# Editing a nanobody against the antitermination protein NusB

The target was NusB, a bacterial transcription antitermination protein. Its binding site lay mostly on helices and combined tyrosines and aliphatic side chains with a cluster of charged residues.

Target sequence: MRKVGIKSRRKARQLALEVAYRLDLLSEEVNSTCQDVLSREECDNMCREFLTVIITSLEQHIDKIDELIKDSLVNWDFDRLSYIERAIMRIAVAELLGAADVPYKVTLSEAVELAKTYSTPSAAAFINGILDNIVEKLGIKKE

Starting nanobody sequence: DVQLQASGGGSVQAGGSLRLSCVASQNVSSFAAVGWYRQVPGSQRERVALIVIHRPVYAGSVEGRFTISRDNAKNSIYLQMNNLKPEDSAVYYCRAEKSREYWGQGTQVTVSS

Residues are numbered sequentially along each chain, rather than by an antibody convention. The starting binder met NusB through all three complementarity-determining regions (CDRs) and framework Arg47. Each variant was made from the running best and compared with it. All structures and binding effects described here were inferred by computation, and none was observed experimentally.

1. The first edit changed proline 56 to isoleucine in CDR2, where the proline backbone had hydrogen-bonded to target Arg40. The variant was predicted to bind far worse. Ile56 made no stable contact, and neighboring binder Arg55 lost target Glu18 and Val37. The rigid proline had probably held the loop in a shape that positioned this arginine.

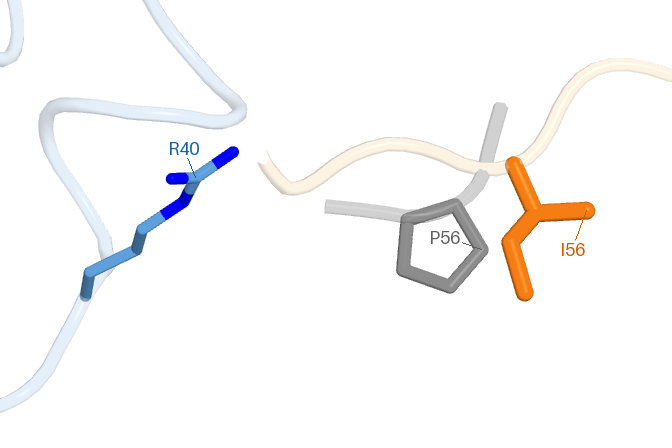
Proline 56 to isoleucine is shown beside target Arg40, with the old side chain in gray, the new one in orange and the target in blue. In every panel, a dashed line is a polar contact in that particular model; the text counts only contacts that most of the models share.

2. The same position, with its backbone bond to target Arg40, was next edited from proline 56 to lysine. This was predicted to be strongly deleterious. Lys56 found no lasting partner, while binder Arg55 again left target Glu18 and Val37 and now paired with Asp36. Similar losses from two very different replacements suggested that the missing proline was the cause.

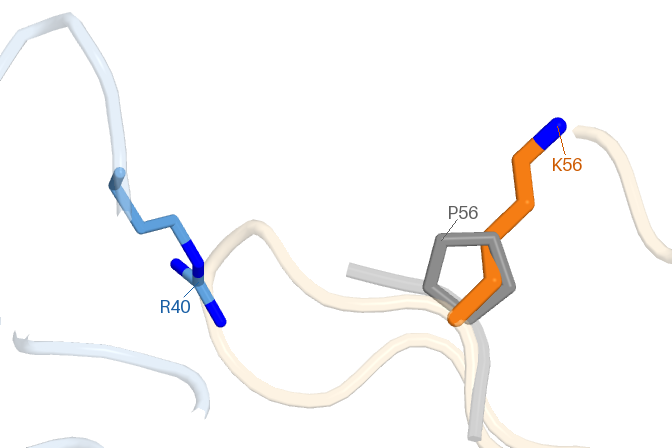
Proline 56 to lysine is shown beside target Arg40.

3. In CDR3, the edit was glutamate 97 to valine. The glutamate had rested against target Tyr21 and Tyr83, hydrogen-bonding to the former and to the backbone of the latter. Predicted binding fell sharply. Val97 touched target Leu25 and Tyr83, and binder Leu50 reached target Leu26, but these nonpolar contacts apparently could not replace the hydrogen bonds.

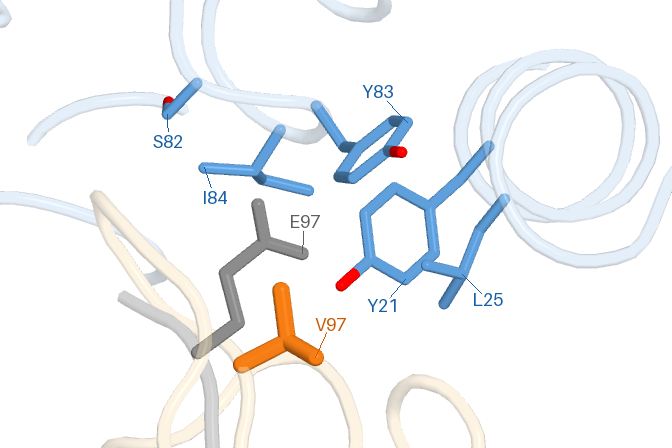
Glutamate 97 to valine is shown with target Tyr21, Leu25, Ser82, Tyr83 and Ile84.

4. This variant combined isoleucine 53 to valine in CDR2 with arginine 95 to methionine and glutamate 97 to methionine in CDR3. Ile53 had contacted target Glu18 and Tyr118, Arg95 had grazed target Tyr21, Leu25 and Tyr83, and Glu97 had bonded to target Tyr21 and Tyr83. The combination was predicted to be highly deleterious. No reliable binding geometry emerged, and the effects of the edits could not be separated.

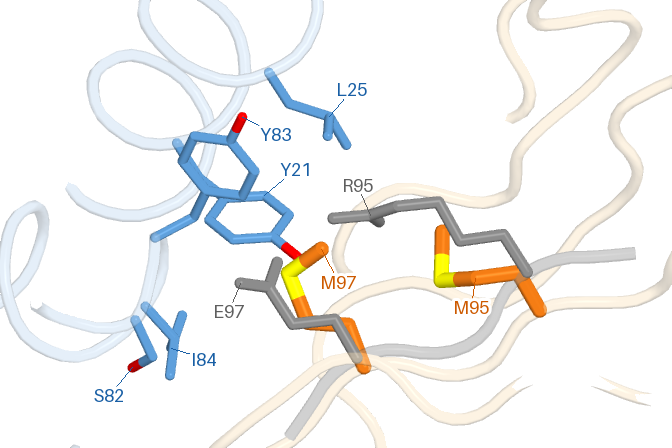
Glutamate 97 to methionine and arginine 95 to methionine are shown near target Tyr21, Leu25 and Tyr83.

5. In CDR1, alanine 33 to valine enlarged a residue that lay against target Tyr21. The variant was predicted to bind much worse. It could not be placed confidently on NusB, so crowding by the branched side chain remained only a possible explanation.

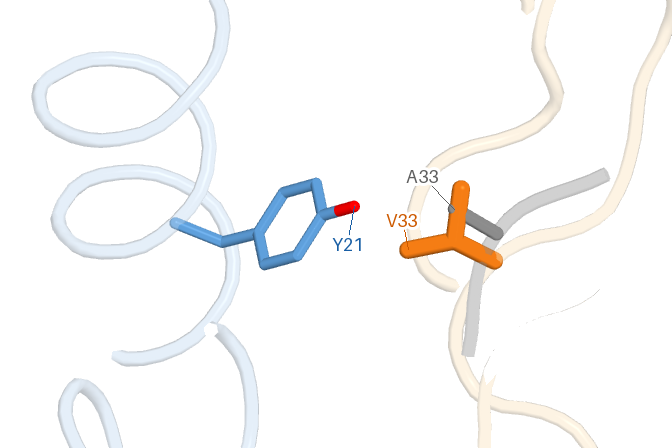
Alanine 33 to valine is shown beside target Tyr21.

6. Glutamate 97 to lysine reversed the charge of the residue bonded to target Tyr21 and Tyr83. A large loss of binding was predicted. The modelled complex was too uncertain for its contacts to explain this, although a lysine side chain cannot accept hydrogen bonds as glutamate does.

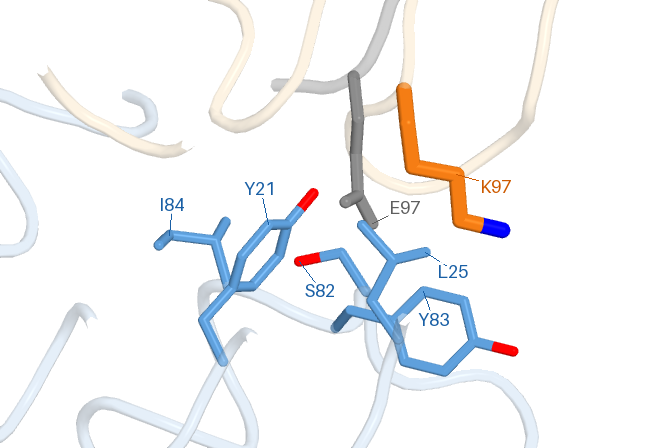
Glutamate 97 to lysine is shown near target Tyr21, Leu25 and Tyr83.

7. Valine 52 to threonine exchanged a methyl group for a hydroxyl where CDR2 met target Tyr21 and Arg22. The edit was predicted to be strongly deleterious. No dependable structure resulted, but since the two residues have similar shapes, the cost of burying a polar group was a plausible cause.

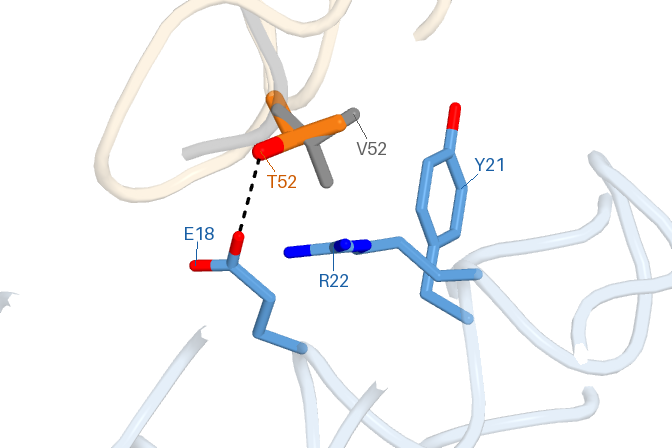
Valine 52 to threonine is shown with target Glu18, Tyr21 and Arg22.

8. Histidine 54 to tyrosine replaced a CDR2 residue that had hydrogen-bonded to target Glu41. Binding was predicted to be far worse. Tyr54 lay against target Gln14 and binder Ile53 gained target Leu17, but binder Arg55 lost its salt bridges to target Glu18 and Glu41 and its contact with Val37. The larger ring may have displaced its neighbor from the charged cluster.

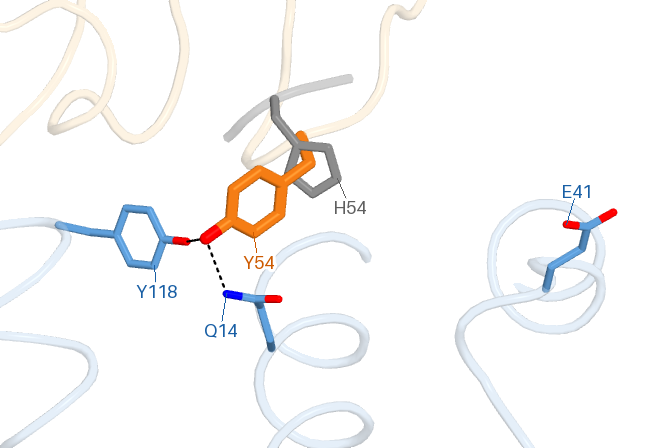
Histidine 54 to tyrosine is shown with target Gln14, Glu41 and Tyr118.

9. Isoleucine 53 to methionine altered the side chain touching target Glu18 and Tyr118. The edit was predicted to be beneficial, and this variant replaced the starting design as the running best. Met53 kept both contacts and added target Leu17 and Tyr21. Its longer, flexible chain probably covered this largely nonpolar patch more fully.

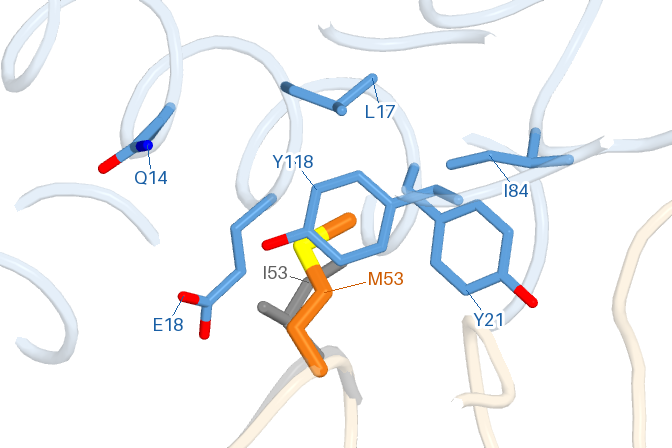
Isoleucine 53 to methionine is shown among target Leu17, Glu18, Tyr21 and Tyr118.

10. With Met53 in place, the next edit was alanine 32 to histidine, at a CDR1 position then touching target Tyr21 and Ile84. The variant was predicted to bind better and became the running best. His32 retained those contacts, reached target Tyr118 and hydrogen-bonded to its backbone, while binder Arg95 settled against target Leu25. These gains apparently outweighed two losses: the bond from binder Glu97 to target Tyr83 and the contact of binder Lys98 with target Ser119.

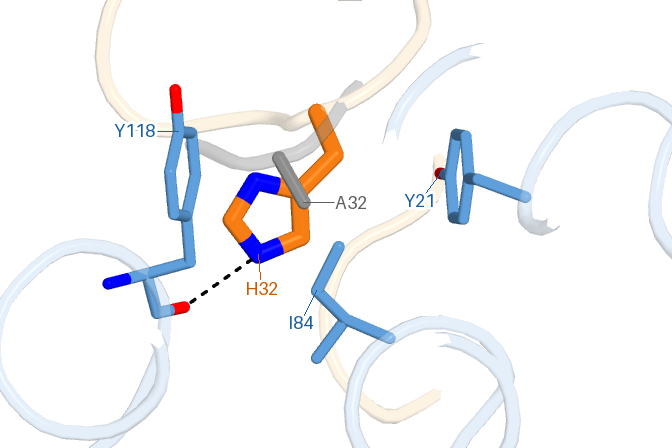
Alanine 32 to histidine is shown with target Tyr21, Ile84 and Tyr118.

11. Alanine 33 to methionine lengthened the side chain facing target Tyr21. This variant was predicted to bind worse. Met33 touched both target Tyr21 and Leu25, but binder Met53 lost the former and binder Arg95 the latter. The new side chain seemed to gain its place at their expense.

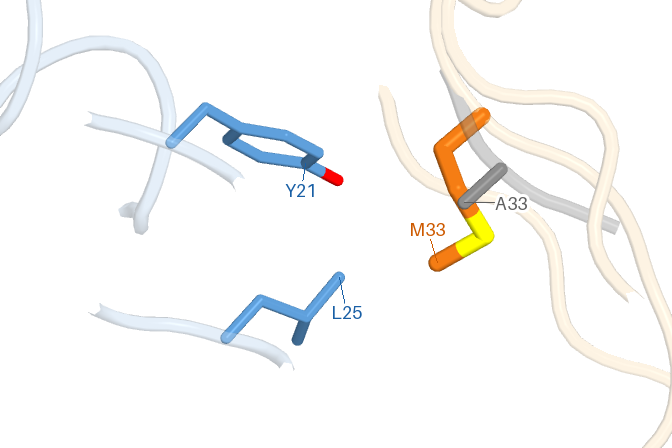
Alanine 33 to methionine is shown with target Tyr21 and Leu25.

12. Leucine 50 to phenylalanine and valine 52 to isoleucine, both in CDR2, accompanied glutamate 97 to aspartate. Leu50 had touched target Leu26, Val52 target Tyr21 and Arg22, and Glu97 target Tyr21, Leu25 and Tyr83. The set was predicted to be strongly deleterious. Phe50 and Ile52 kept the old contacts, with Ile52 adding target Leu26, but Asp97 only brushed the target and binder Arg95 lost target Leu25. Aspartate may have been too short to bond to target Tyr21, though its effect was not isolated.

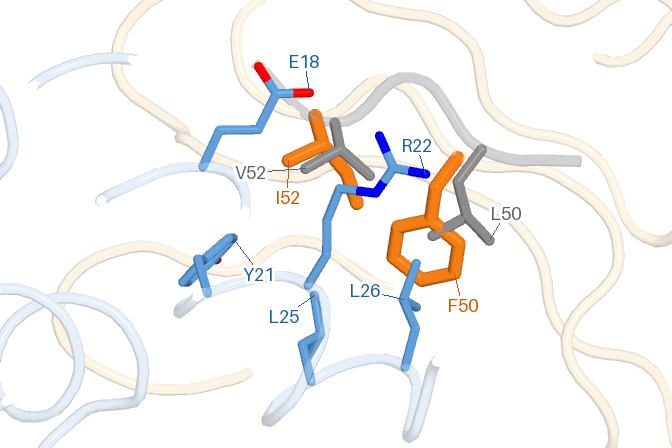
Valine 52 to isoleucine and leucine 50 to phenylalanine are shown near target Tyr21, Arg22 and Leu26.

13. Histidine 32 to isoleucine, arginine 55 to leucine and glutamate 97 to tyrosine were made together. The old residues had supplied, respectively, a hydrogen bond to target Tyr118, salt bridges to target Glu18 and Glu41, and a hydrogen bond to target Tyr21. Predicted binding was much poorer. All these polar interactions disappeared, although Ile32 kept its packing, Leu55 touched target Val37, Arg40 and Glu41, and Tyr97 touched target Leu25. Among other losses, binder Arg47 gave up a salt bridge to target Glu28. Packing alone seemed a poor substitute for polar pairing, but no single edit could be blamed.

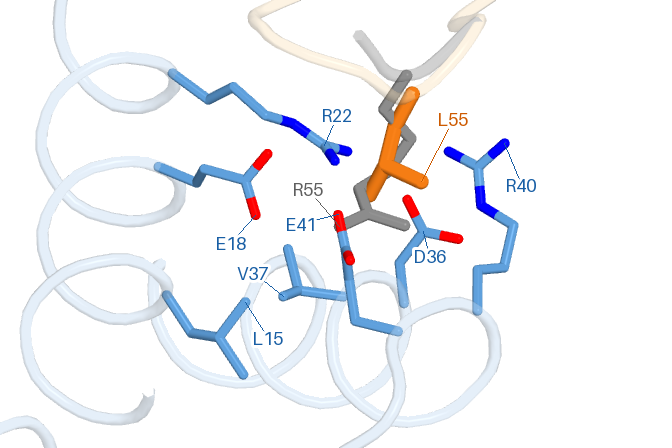
Arginine 55 to leucine is shown near target Glu18, Val37, Arg40 and Glu41.

14. This variant carried alanine 33 to threonine, arginine 95 to isoleucine and glutamate 97 to glutamine. Ala33 and Glu97 had both engaged target Tyr21, and Arg95 had lain against target Leu25. The variant was predicted to bind far worse. Thr33 hydrogen-bonded to target Tyr21 and touched Leu25, but Ile95 had no steady partner, Gln97 kept only target Tyr83, and binder His32 no longer packed against target Tyr118. The new bond perhaps could not offset the loosening of CDR3.

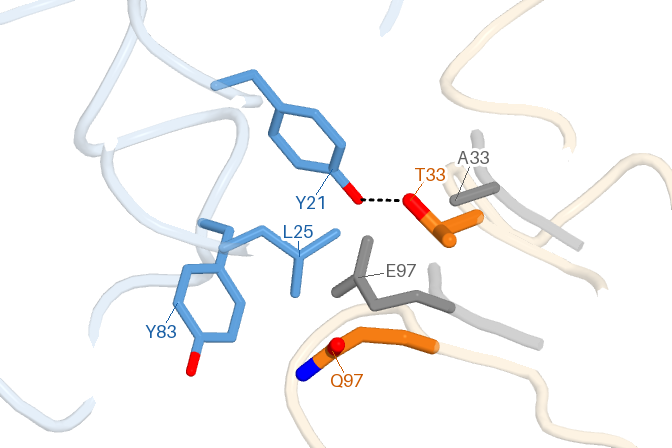
Glutamate 97 to glutamine and alanine 33 to threonine are shown with target Tyr21, Leu25 and Tyr83.

15. Alanine 33 to leucine, valine 57 to tyrosine and serine 99 to lysine altered CDR1, CDR2 and CDR3, respectively. The old residues had touched target Tyr21, Arg22 and, marginally, Ser82. The edits were predicted to be highly deleterious. No trustworthy arrangement of the complex was available to explain why, although the result agreed with earlier replacements of binder Ala33.

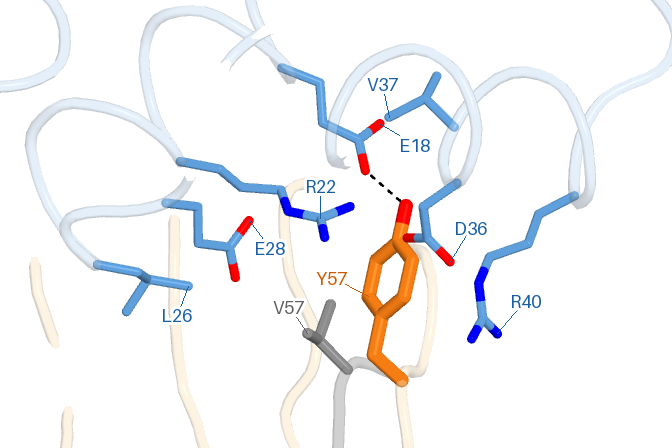
Valine 57 to tyrosine is shown near target Arg22, Leu26 and Arg40.

16. Histidine 32 to asparagine was combined with valine 57 to leucine and glutamate 97 to asparagine. His32 had bonded to the backbone of target Tyr118, Val57 had touched target Arg22, and Glu97 had bonded to target Tyr21. The variant was predicted to bind better and became the running best. The new residues preserved each of those interactions, though Asn32 gave up target Ile84 and Asn97 target Tyr83. Binder Ala33 and Val52 now reached target Leu25, and binder Arg95 hydrogen-bonded to its backbone. The compact asparagines may have allowed a closer fit, but the gain could be credited only to the whole set.

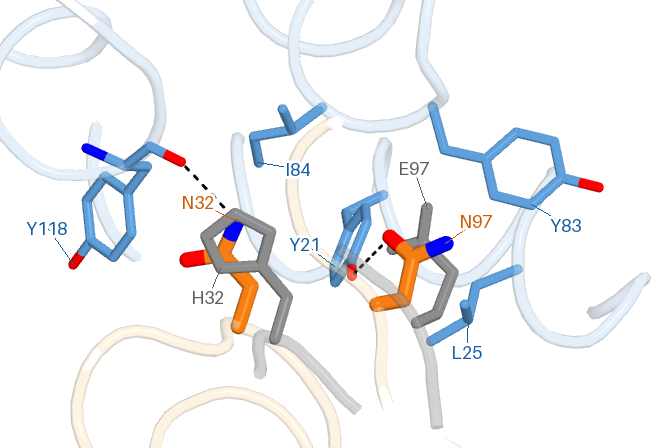
Histidine 32 to asparagine and glutamate 97 to asparagine are shown near target Tyr21, Leu25 and Tyr118.

Variant 16 was the best overall. It differed from the start by Asn32, Met53, Leu57 and Asn97 and was predicted to bind far better, with a confidently modelled interface.

Final sequence: DVQLQASGGGSVQAGGSLRLSCVASQNVSSFNAVGWYRQVPGSQRERVALIVMHRPLYAGSVEGRFTISRDNAKNSIYLQMNNLKPEDSAVYYCRANKSREYWGQGTQVTVSS

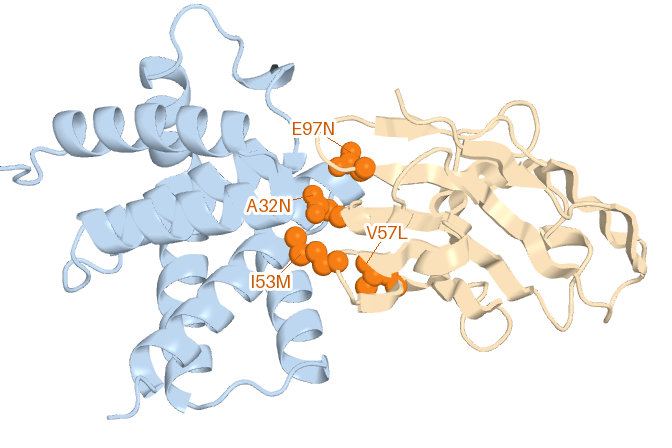
The final complex is shown with NusB in pale blue, the nanobody in pale orange and the side chains that differ from the start as orange spheres.

The predictions favored a binder that surrounded target Tyr21 and Leu25, with a small alanine at position 33, a nonpolar valine at 52 and a flexible methionine at 53. They also favored polar side chains able to bond from position 32 to the backbone of target Tyr118 (histidine or asparagine) and from position 97 to target Tyr21 (glutamate or asparagine), so a negative charge at 97 appeared unnecessary. Binder Arg55, supported by Pro56, paired with target Glu18 and Glu41, while binder Arg95 held target Leu25 and an aliphatic residue at 57 lay against target Arg22. The predictions argued against enlarging binder Ala33, placing threonine at 52 or tyrosine at 54, replacing Pro56, and trading the interface's hydrogen bonds and salt bridges for nonpolar contact alone.